User: An exposed proline sits in a strand of my target, a PAAR motif protein from Pseudomonadota. How does my nanobody meet it?

The target is: MHRPVIVLNDPTSHGGKVMTASSSMEIDGMPVALLHDLVSCPKHGPNKIIECDVGYQEGGRGVVVHYCKTECGAVVRATQTAVDF

The starting nanobody is: QVQLQESGGGLVQAGGSLRLSCAASGRIPRNLVMAWFRQTPGKEREFVAAIDWRGGVPLYADSVKGRLTISRGNAKNTVSLQMNVLKPDDTAVYYCAAVELEGSSLYYYWGQGTQVTVSS

Predicted complex (target, then binder):
Amino acid sequence: MHRPVIVLNDPTSHGGKVMTASSSMEIDGMPVALLHDLVSCPKHGPNKIIECDVGYQEGGRGVVVHYCKTECGAVVRATQTAVDF
Amino acid sequence: QVQLQESGGGLVQAGGSLRLSCAASGRIPRNLVMAWFRQTPGKEREFVAAIDWRGGVPLYADSVKGRLTISRGNAKNTVSLQMNVLKPDDTAVYYCAAVELEGSSLYYYWGQGTQVTVSS
Repeated sequence: MHRPVIVLNDPTSHGGKVMTASSSMEIDGMPVALLHDLVSCPKHGPNKIIECDVGYQEGGRGVVVHYCKTECGAVVRATQTAVDF
Repeated sequence: QVQLQESGGGLVQAGGSLRLSCAASGRIPRNLVMAWFRQTPGKEREFVAAIDWRGGVPLYADSVKGRLTISRGNAKNTVSLQMNVLKPDDTAVYYCAAVELEGSSLYYYWGQGTQVTVSS
């Protein structure tokens, strides 16, 4: 099953948001998140995205997709559906 | 390394307002995420607010949403925390934090803190 890619400001399951997105790829002007990019959580503050897609990477950092996990135990949720992996 | 300097703390009556500021200097990362935390004696630091690395989109702890506003000044690598309708429970040392991603490693840098005291 394809999972949409995560971009800057996409929400987390803890009510947080993606705070950095390091890819050179953008979707509608929003950069795509890569492994270890940061989220912020209302309870825990800034922490890393710790999962990524296995098939696509940029500079050794895999692209982050829908439902990838964060250090604080949240998952990121994609708001766009046009680009998936 | 990045250095952080907070200012704007002080004593204020309940219901009052304060504006905290934090300036980043030194070696400033390209993709800087800045945040505010606070700490009362005997408790761990509590997240208050963060702003995304482009400086546009904030995220708040539930306990402060609607009363506190984080914003970024473009020219100075500076963030502010506007604190309105202050309550005695907001009494704490407020710390500015910067989060740097270097390769796969995450580094937190902390200011020295600024005291906010809200009297009833």

Advisor: Every structure and binding effect here is calculated, not measured. With both chains numbered sequentially, that proline is Pro46, and the binder's Phe37, Phe47, Val99 and Tyr108 gather around it. The binder's CDR2 loop lies over target Asn9, Lys17 and Met19, while CDR3 reaches His36, Leu38 and Lys48. Each mutant is compared with the working design, the best so far.

User: I'm thinking about Gly55Phe in CDR2. Worth it?

Advisor: Probably not; binding is predicted to fall. Glycine makes no lasting contact, and the new ring meets target Leu8 and Pro31, but binder Phe47 loses target Cys41. Those contacts don't fully explain the decline.

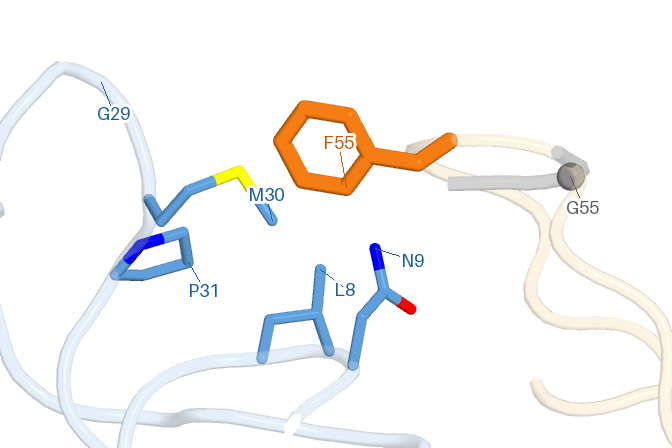
Gly55Phe near target Leu8 and Pro31, the old binder overlaid on the new pose, with old side chains gray, new orange and target residues blue. Throughout, dashed lines are the polar contacts of just the one model drawn; the text counts only contacts that most of the models share.

User: If we swap in Trp53Met, does the binder hold on differently?

Advisor: Yes, its predicted hold is far weaker. Trp53 has no consistent target contact, yet the mutant has no reliable pose. Perhaps the large ring supports CDR2's shape.

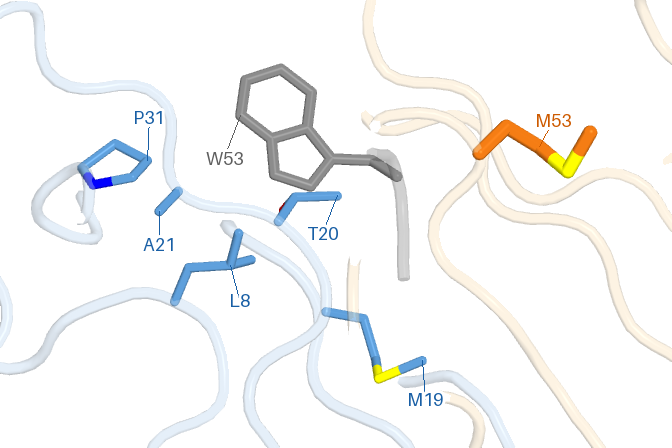
Trp53Met overlaid on the earlier pose, near target Met19, Thr20 and Pro31.

User: I'm planning Val57His. What happens to binding?

Advisor: Predicted binding drops sharply. Valine rests against target Asn9, while the histidine mutant cannot be placed with confidence. A larger, polar ring may not fit there.

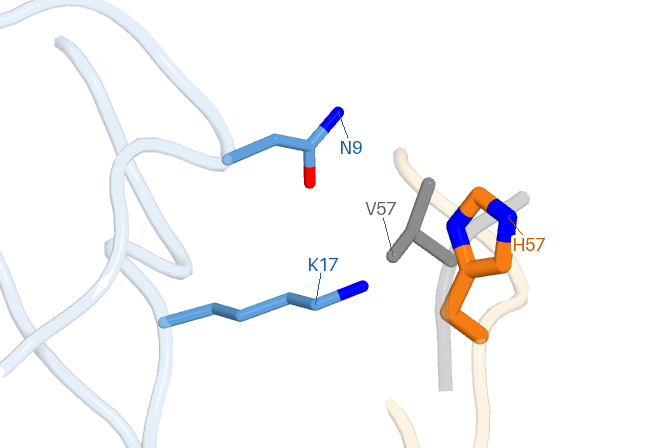
Val57His with target Asn9 and Lys17.

User: What would you anticipate from Ala35Lys in CDR1?

Advisor: A steep predicted decline. Alanine just grazes target Pro46, and lysine leaves the pose uncertain. A long, charged side chain probably crowds the nonpolar surroundings of that proline.

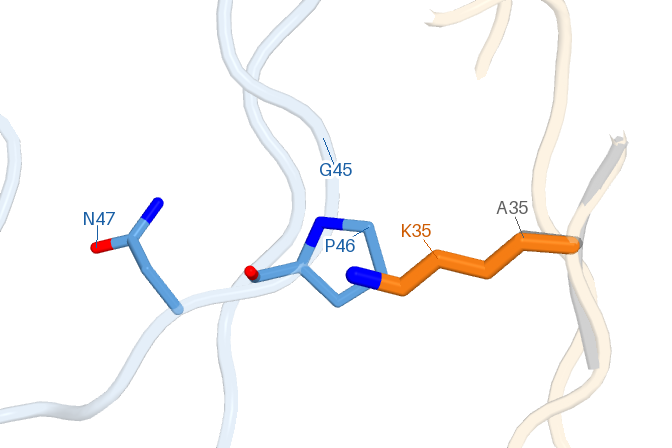
Ala35Lys overlaid on the earlier pose, near target Gly45, Pro46 and Asn47.

User: Is binding diminished by Pro58Asp?

Advisor: No, it is predicted to be enhanced. Proline only brushes target Lys17, whereas aspartate forms a salt bridge and a backbone hydrogen bond with it. Binder Val57 gains target Leu8 and Met19, though CDR3 loses contacts with Leu38 and Lys48. Charge pairing plausibly helps, as may the backbone NH that proline lacks. This becomes the working design.

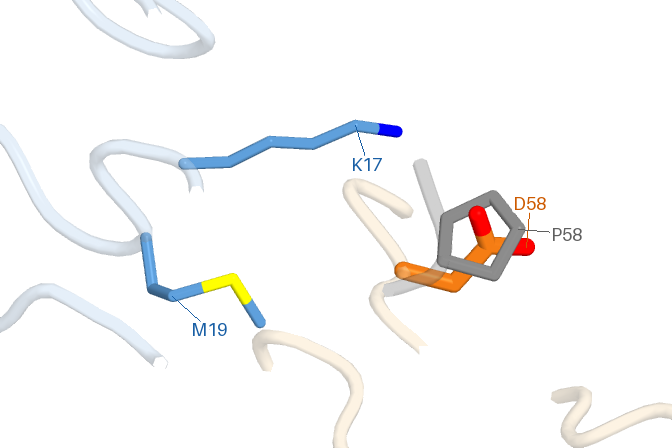
Pro58Asp with target Lys17 and Met19.

User: Would Leu59Tyr with Tyr108His tighten or loosen the grip?

Advisor: Loosen it greatly, by prediction. Leu59 spans target Gly16, Lys17, Ser40, Cys41 and Pro42; tyrosine meets just Met19 and Ser40. Histidine gives up Tyr108's packing against target Pro46 and its hydrogen bond to that backbone. The pose shifts, and either mutation could be responsible.

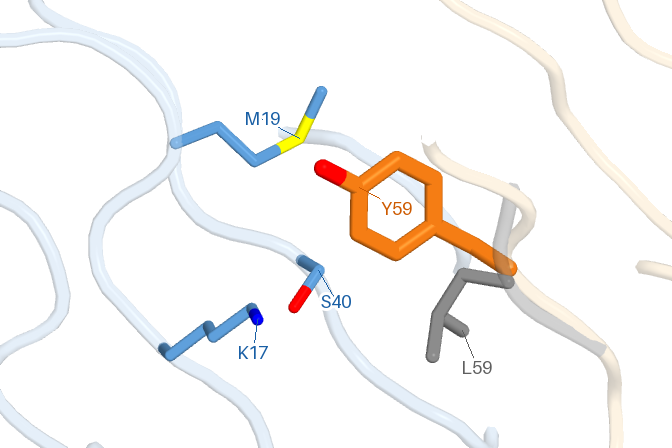
Leu59Tyr near target Lys17, Met19 and Ser40, the old binder overlaid on the new pose.

User: Is Leu106His in CDR3 worth trying?

Advisor: Probably not; a large loss is predicted. Leucine lies against target Leu38 and Asn47, and histidine yields no dependable pose. A polar ring is likely a poor partner for Leu38.

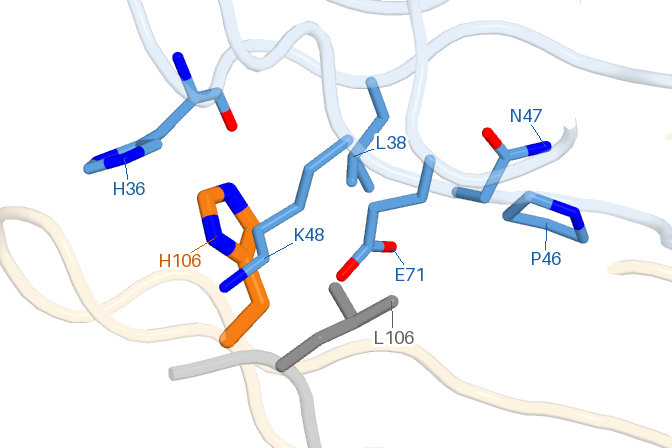
Leu106His with target Leu38, Asn47 and Lys48.

User: Does Leu59Phe by itself change the hold?

Advisor: Yes, the modelled hold is much weaker. The ring keeps all of leucine's partners and adds target Gly15, but binder Ala35 and Phe37 lose target Pro46, even as Ala50 gains it. The extra bulk may disturb how the binder sits on the proline.

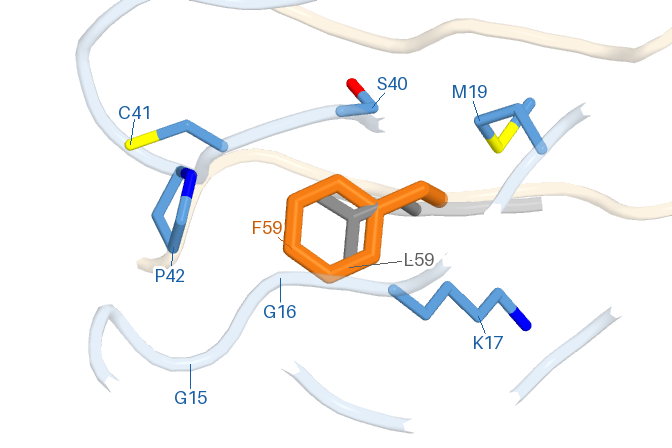
Leu59Phe with target Gly15, Lys17, Ser40 and Pro42.

User: What happens if I introduce Val57Lys?

Advisor: Computed binding decreases steeply. Valine now touches target Leu8, Asn9, Lys17 and Met19, while lysine gives no trustworthy pose. Together with histidine's result, this suggests a spot for something compact and nonpolar. Repulsion from Lys17 could add to the cost.

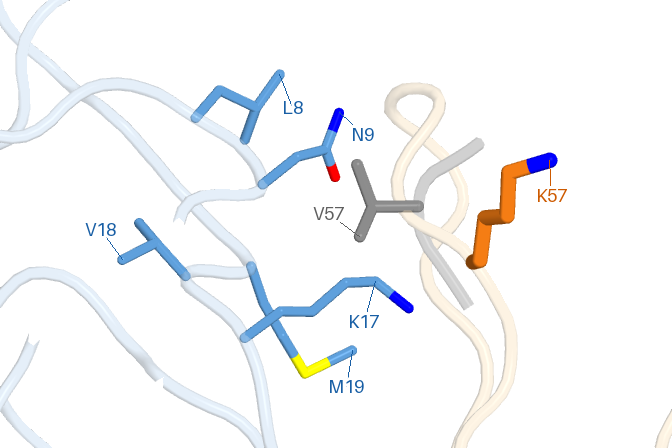
Val57Lys with target Leu8, Asn9, Lys17 and Met19.

User: What would you expect from Gly55Phe paired with Glu100Gln?

Advisor: A predicted improvement. Phe55 again meets target Leu8 and Pro31, while position 100 makes no stable contact as either residue. Binder Leu106 regains target Lys48, with small losses elsewhere. Gly55Phe alone hurt before Asp58 was present, so the gain could reflect that new background, the removed charge or the combination. Both mutations join the working design.

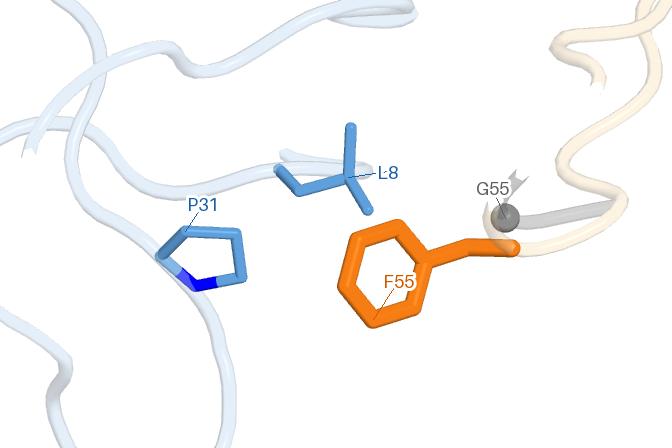
Gly55Phe with target Leu8 and Pro31.

User: Does Asp52Ser diminish binding?

Advisor: No, the prediction is stronger binding. Aspartate hardly reaches target Met19; serine nestles against it and hydrogen-bonds to its backbone. In CDR1, Asn31 gains target Thr20, and Val33 and Ala35 gain Pro46. A small, uncharged residue seems to suit the methionine's neighborhood. Ser52 is carried forward.

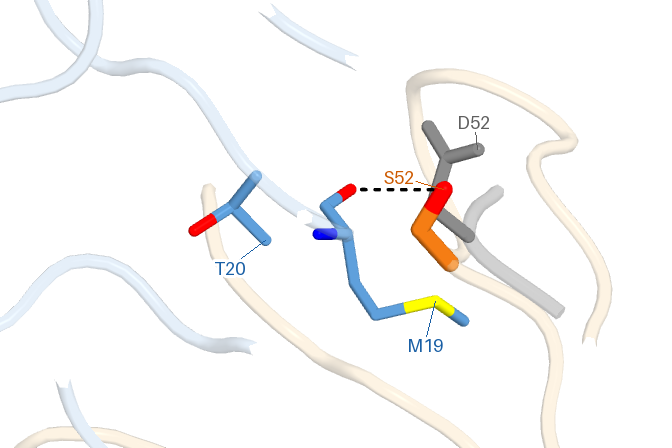
Asp52Ser with target Met19 and Thr20.

User: Would Phe55Thr plus Leu101Asp tighten or loosen things?

Advisor: They are predicted to loosen the grip. Phe55 now covers target Leu8, Thr20 and Pro31, but threonine keeps only Leu8. Aspartate scarcely reaches target His36, which leucine leans on. Both mutations shed packing, so the blame can't be assigned.

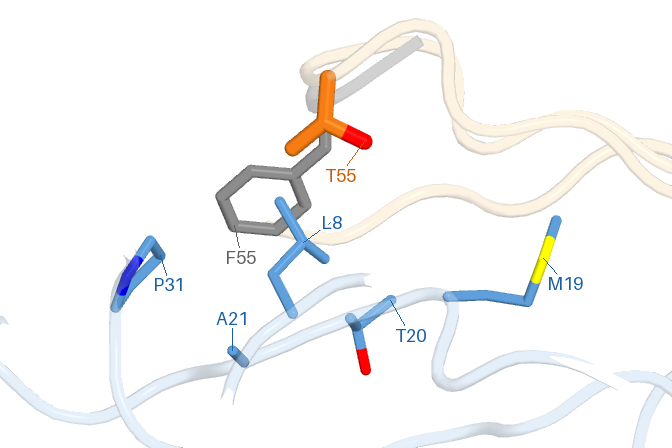
Phe55Thr with target Leu8, Thr20 and Pro31.

User: Are Phe55Ile and Leu106Phe worth making together?

Advisor: Probably not; predicted binding falls a long way. Isoleucine also keeps only target Leu8, and binder Ser52 loses its hydrogen bond to target Met19. Phe106 adds target Lys48 and Glu71 to leucine's partners, yet the pair still fares badly. Neither mutation is isolated here.

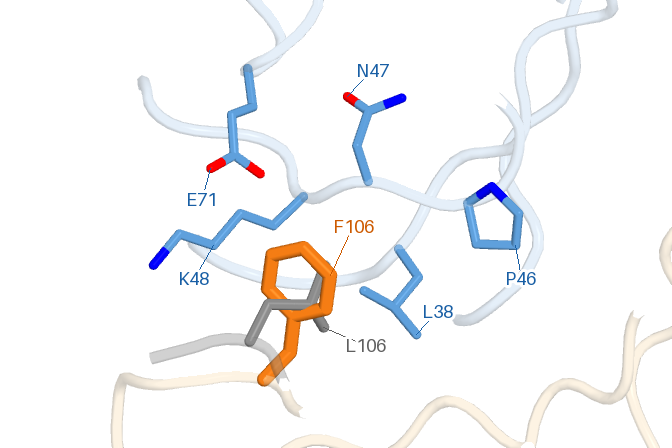
Leu106Phe with target Leu38, Asn47, Lys48 and Glu71.

User: With Leu101Ser, does the binder hold on differently?

Advisor: Not really; the prediction is much as before. Serine trades packing against target His36 for a hydrogen bond to its backbone, and touches target Leu38, which binder Leu106 loses. The exchanges appear to balance, so the working design keeps leucine.

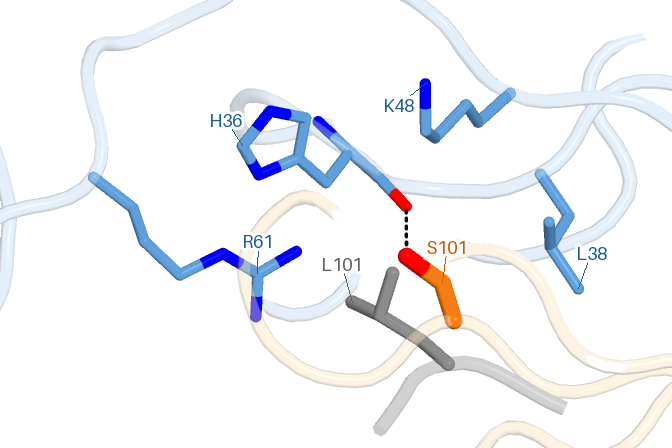
Leu101Ser with target His36 and Leu38.

User: What happens to binding with Ser52Gly?

Advisor: It is predicted to stay put. Glycine loses the hydrogen bond and most contact with target Met19, and binder Phe55 loses target Thr20. Serine's earlier gain may therefore owe more to removing aspartate than to that bond. Ser52 stays.

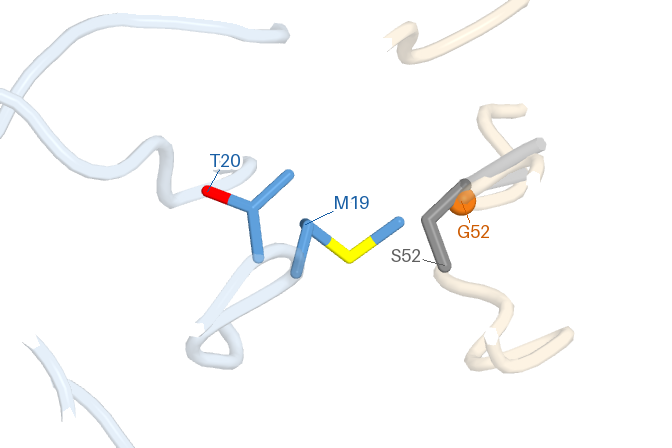
Ser52Gly with target Met19 and Thr20.

User: What do you anticipate for Ser105Leu?

Advisor: Essentially no predicted change. Both residues only skim target Lys48, so the larger side chain apparently finds little to bury. It is not adopted.

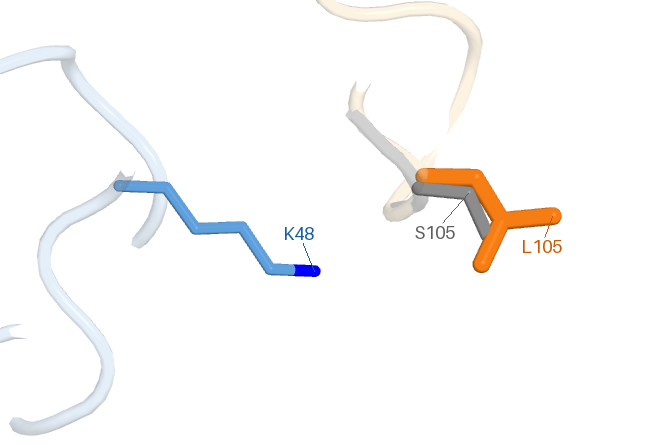
Ser105Leu with target Lys48.

User: Is binding diminished by Val99Thr?

Advisor: No, predicted binding is about the same. Threonine has nearly valine's shape and still rests on target Pro46, which probably explains the tolerance. Binder Leu101 and Leu106 pick up target Lys48 without clear benefit, and Val99 stays.

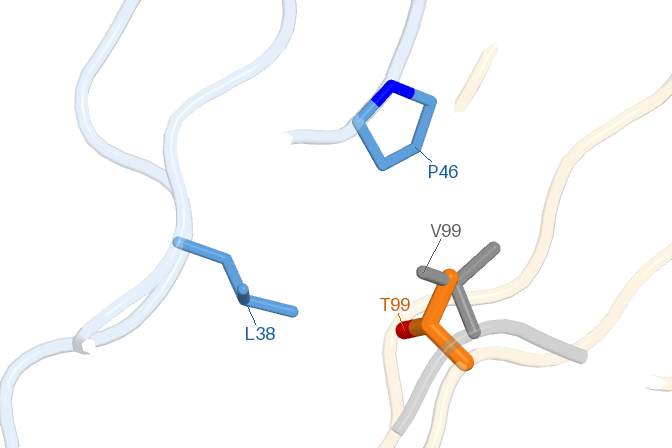
Val99Thr with target Leu38 and Pro46.

User: Which design comes out best?

Advisor: The one carrying Asp52Ser, Gly55Phe, Pro58Asp and Glu100Gln. It is predicted to bind far better than the start, with a confidently modelled interface.

Its sequence is: QVQLQESGGGLVQAGGSLRLSCAASGRIPRNLVMAWFRQTPGKEREFVAAISWRFGVDLYADSVKGRLTISRGNAKNTVSLQMNVLKPDDTAVYYCAAVQLEGSSLYYYWGQGTQVTVSS

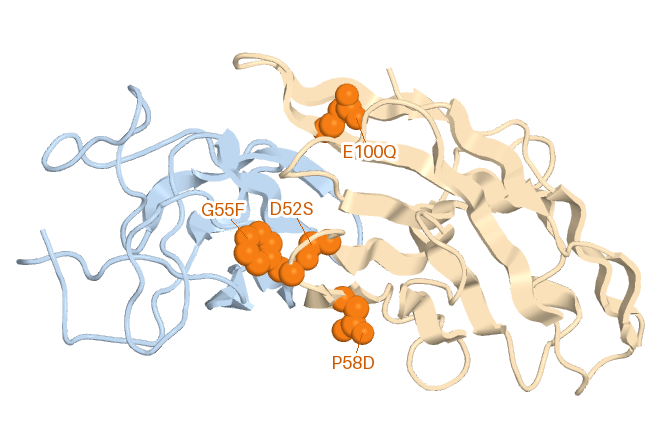
The final complex, target pale blue and binder pale orange, with side chains that differ from the start as orange spheres.

User: So what does this target want from a binder?

Advisor: The predictions favor a largely nonpolar cradle for target Pro46, built from binder Val33, Ala35, Phe37, Phe47, Val99 and Tyr108, with threonine tolerated at 99. Leucine suits binder position 59, across target Lys17 and Pro42, and position 106, against target Leu38.

In CDR2 they favor aspartate at 58 to pair with target Lys17, compact valine at 57, a small uncharged residue at 52 beside target Met19, and the original Trp53. Phe55 covers target Leu8 and Pro31, but its support comes only from combined mutations, including its arrival with Gln100. Binder position 101 accepts serine, and 105 accepts leucine.

They argue against lysine at 35 or 57, histidine at 57 or 106, and aromatic rings at 59. Extra contacts alone are a poor guide when a larger side chain unsettles the rest of the interface.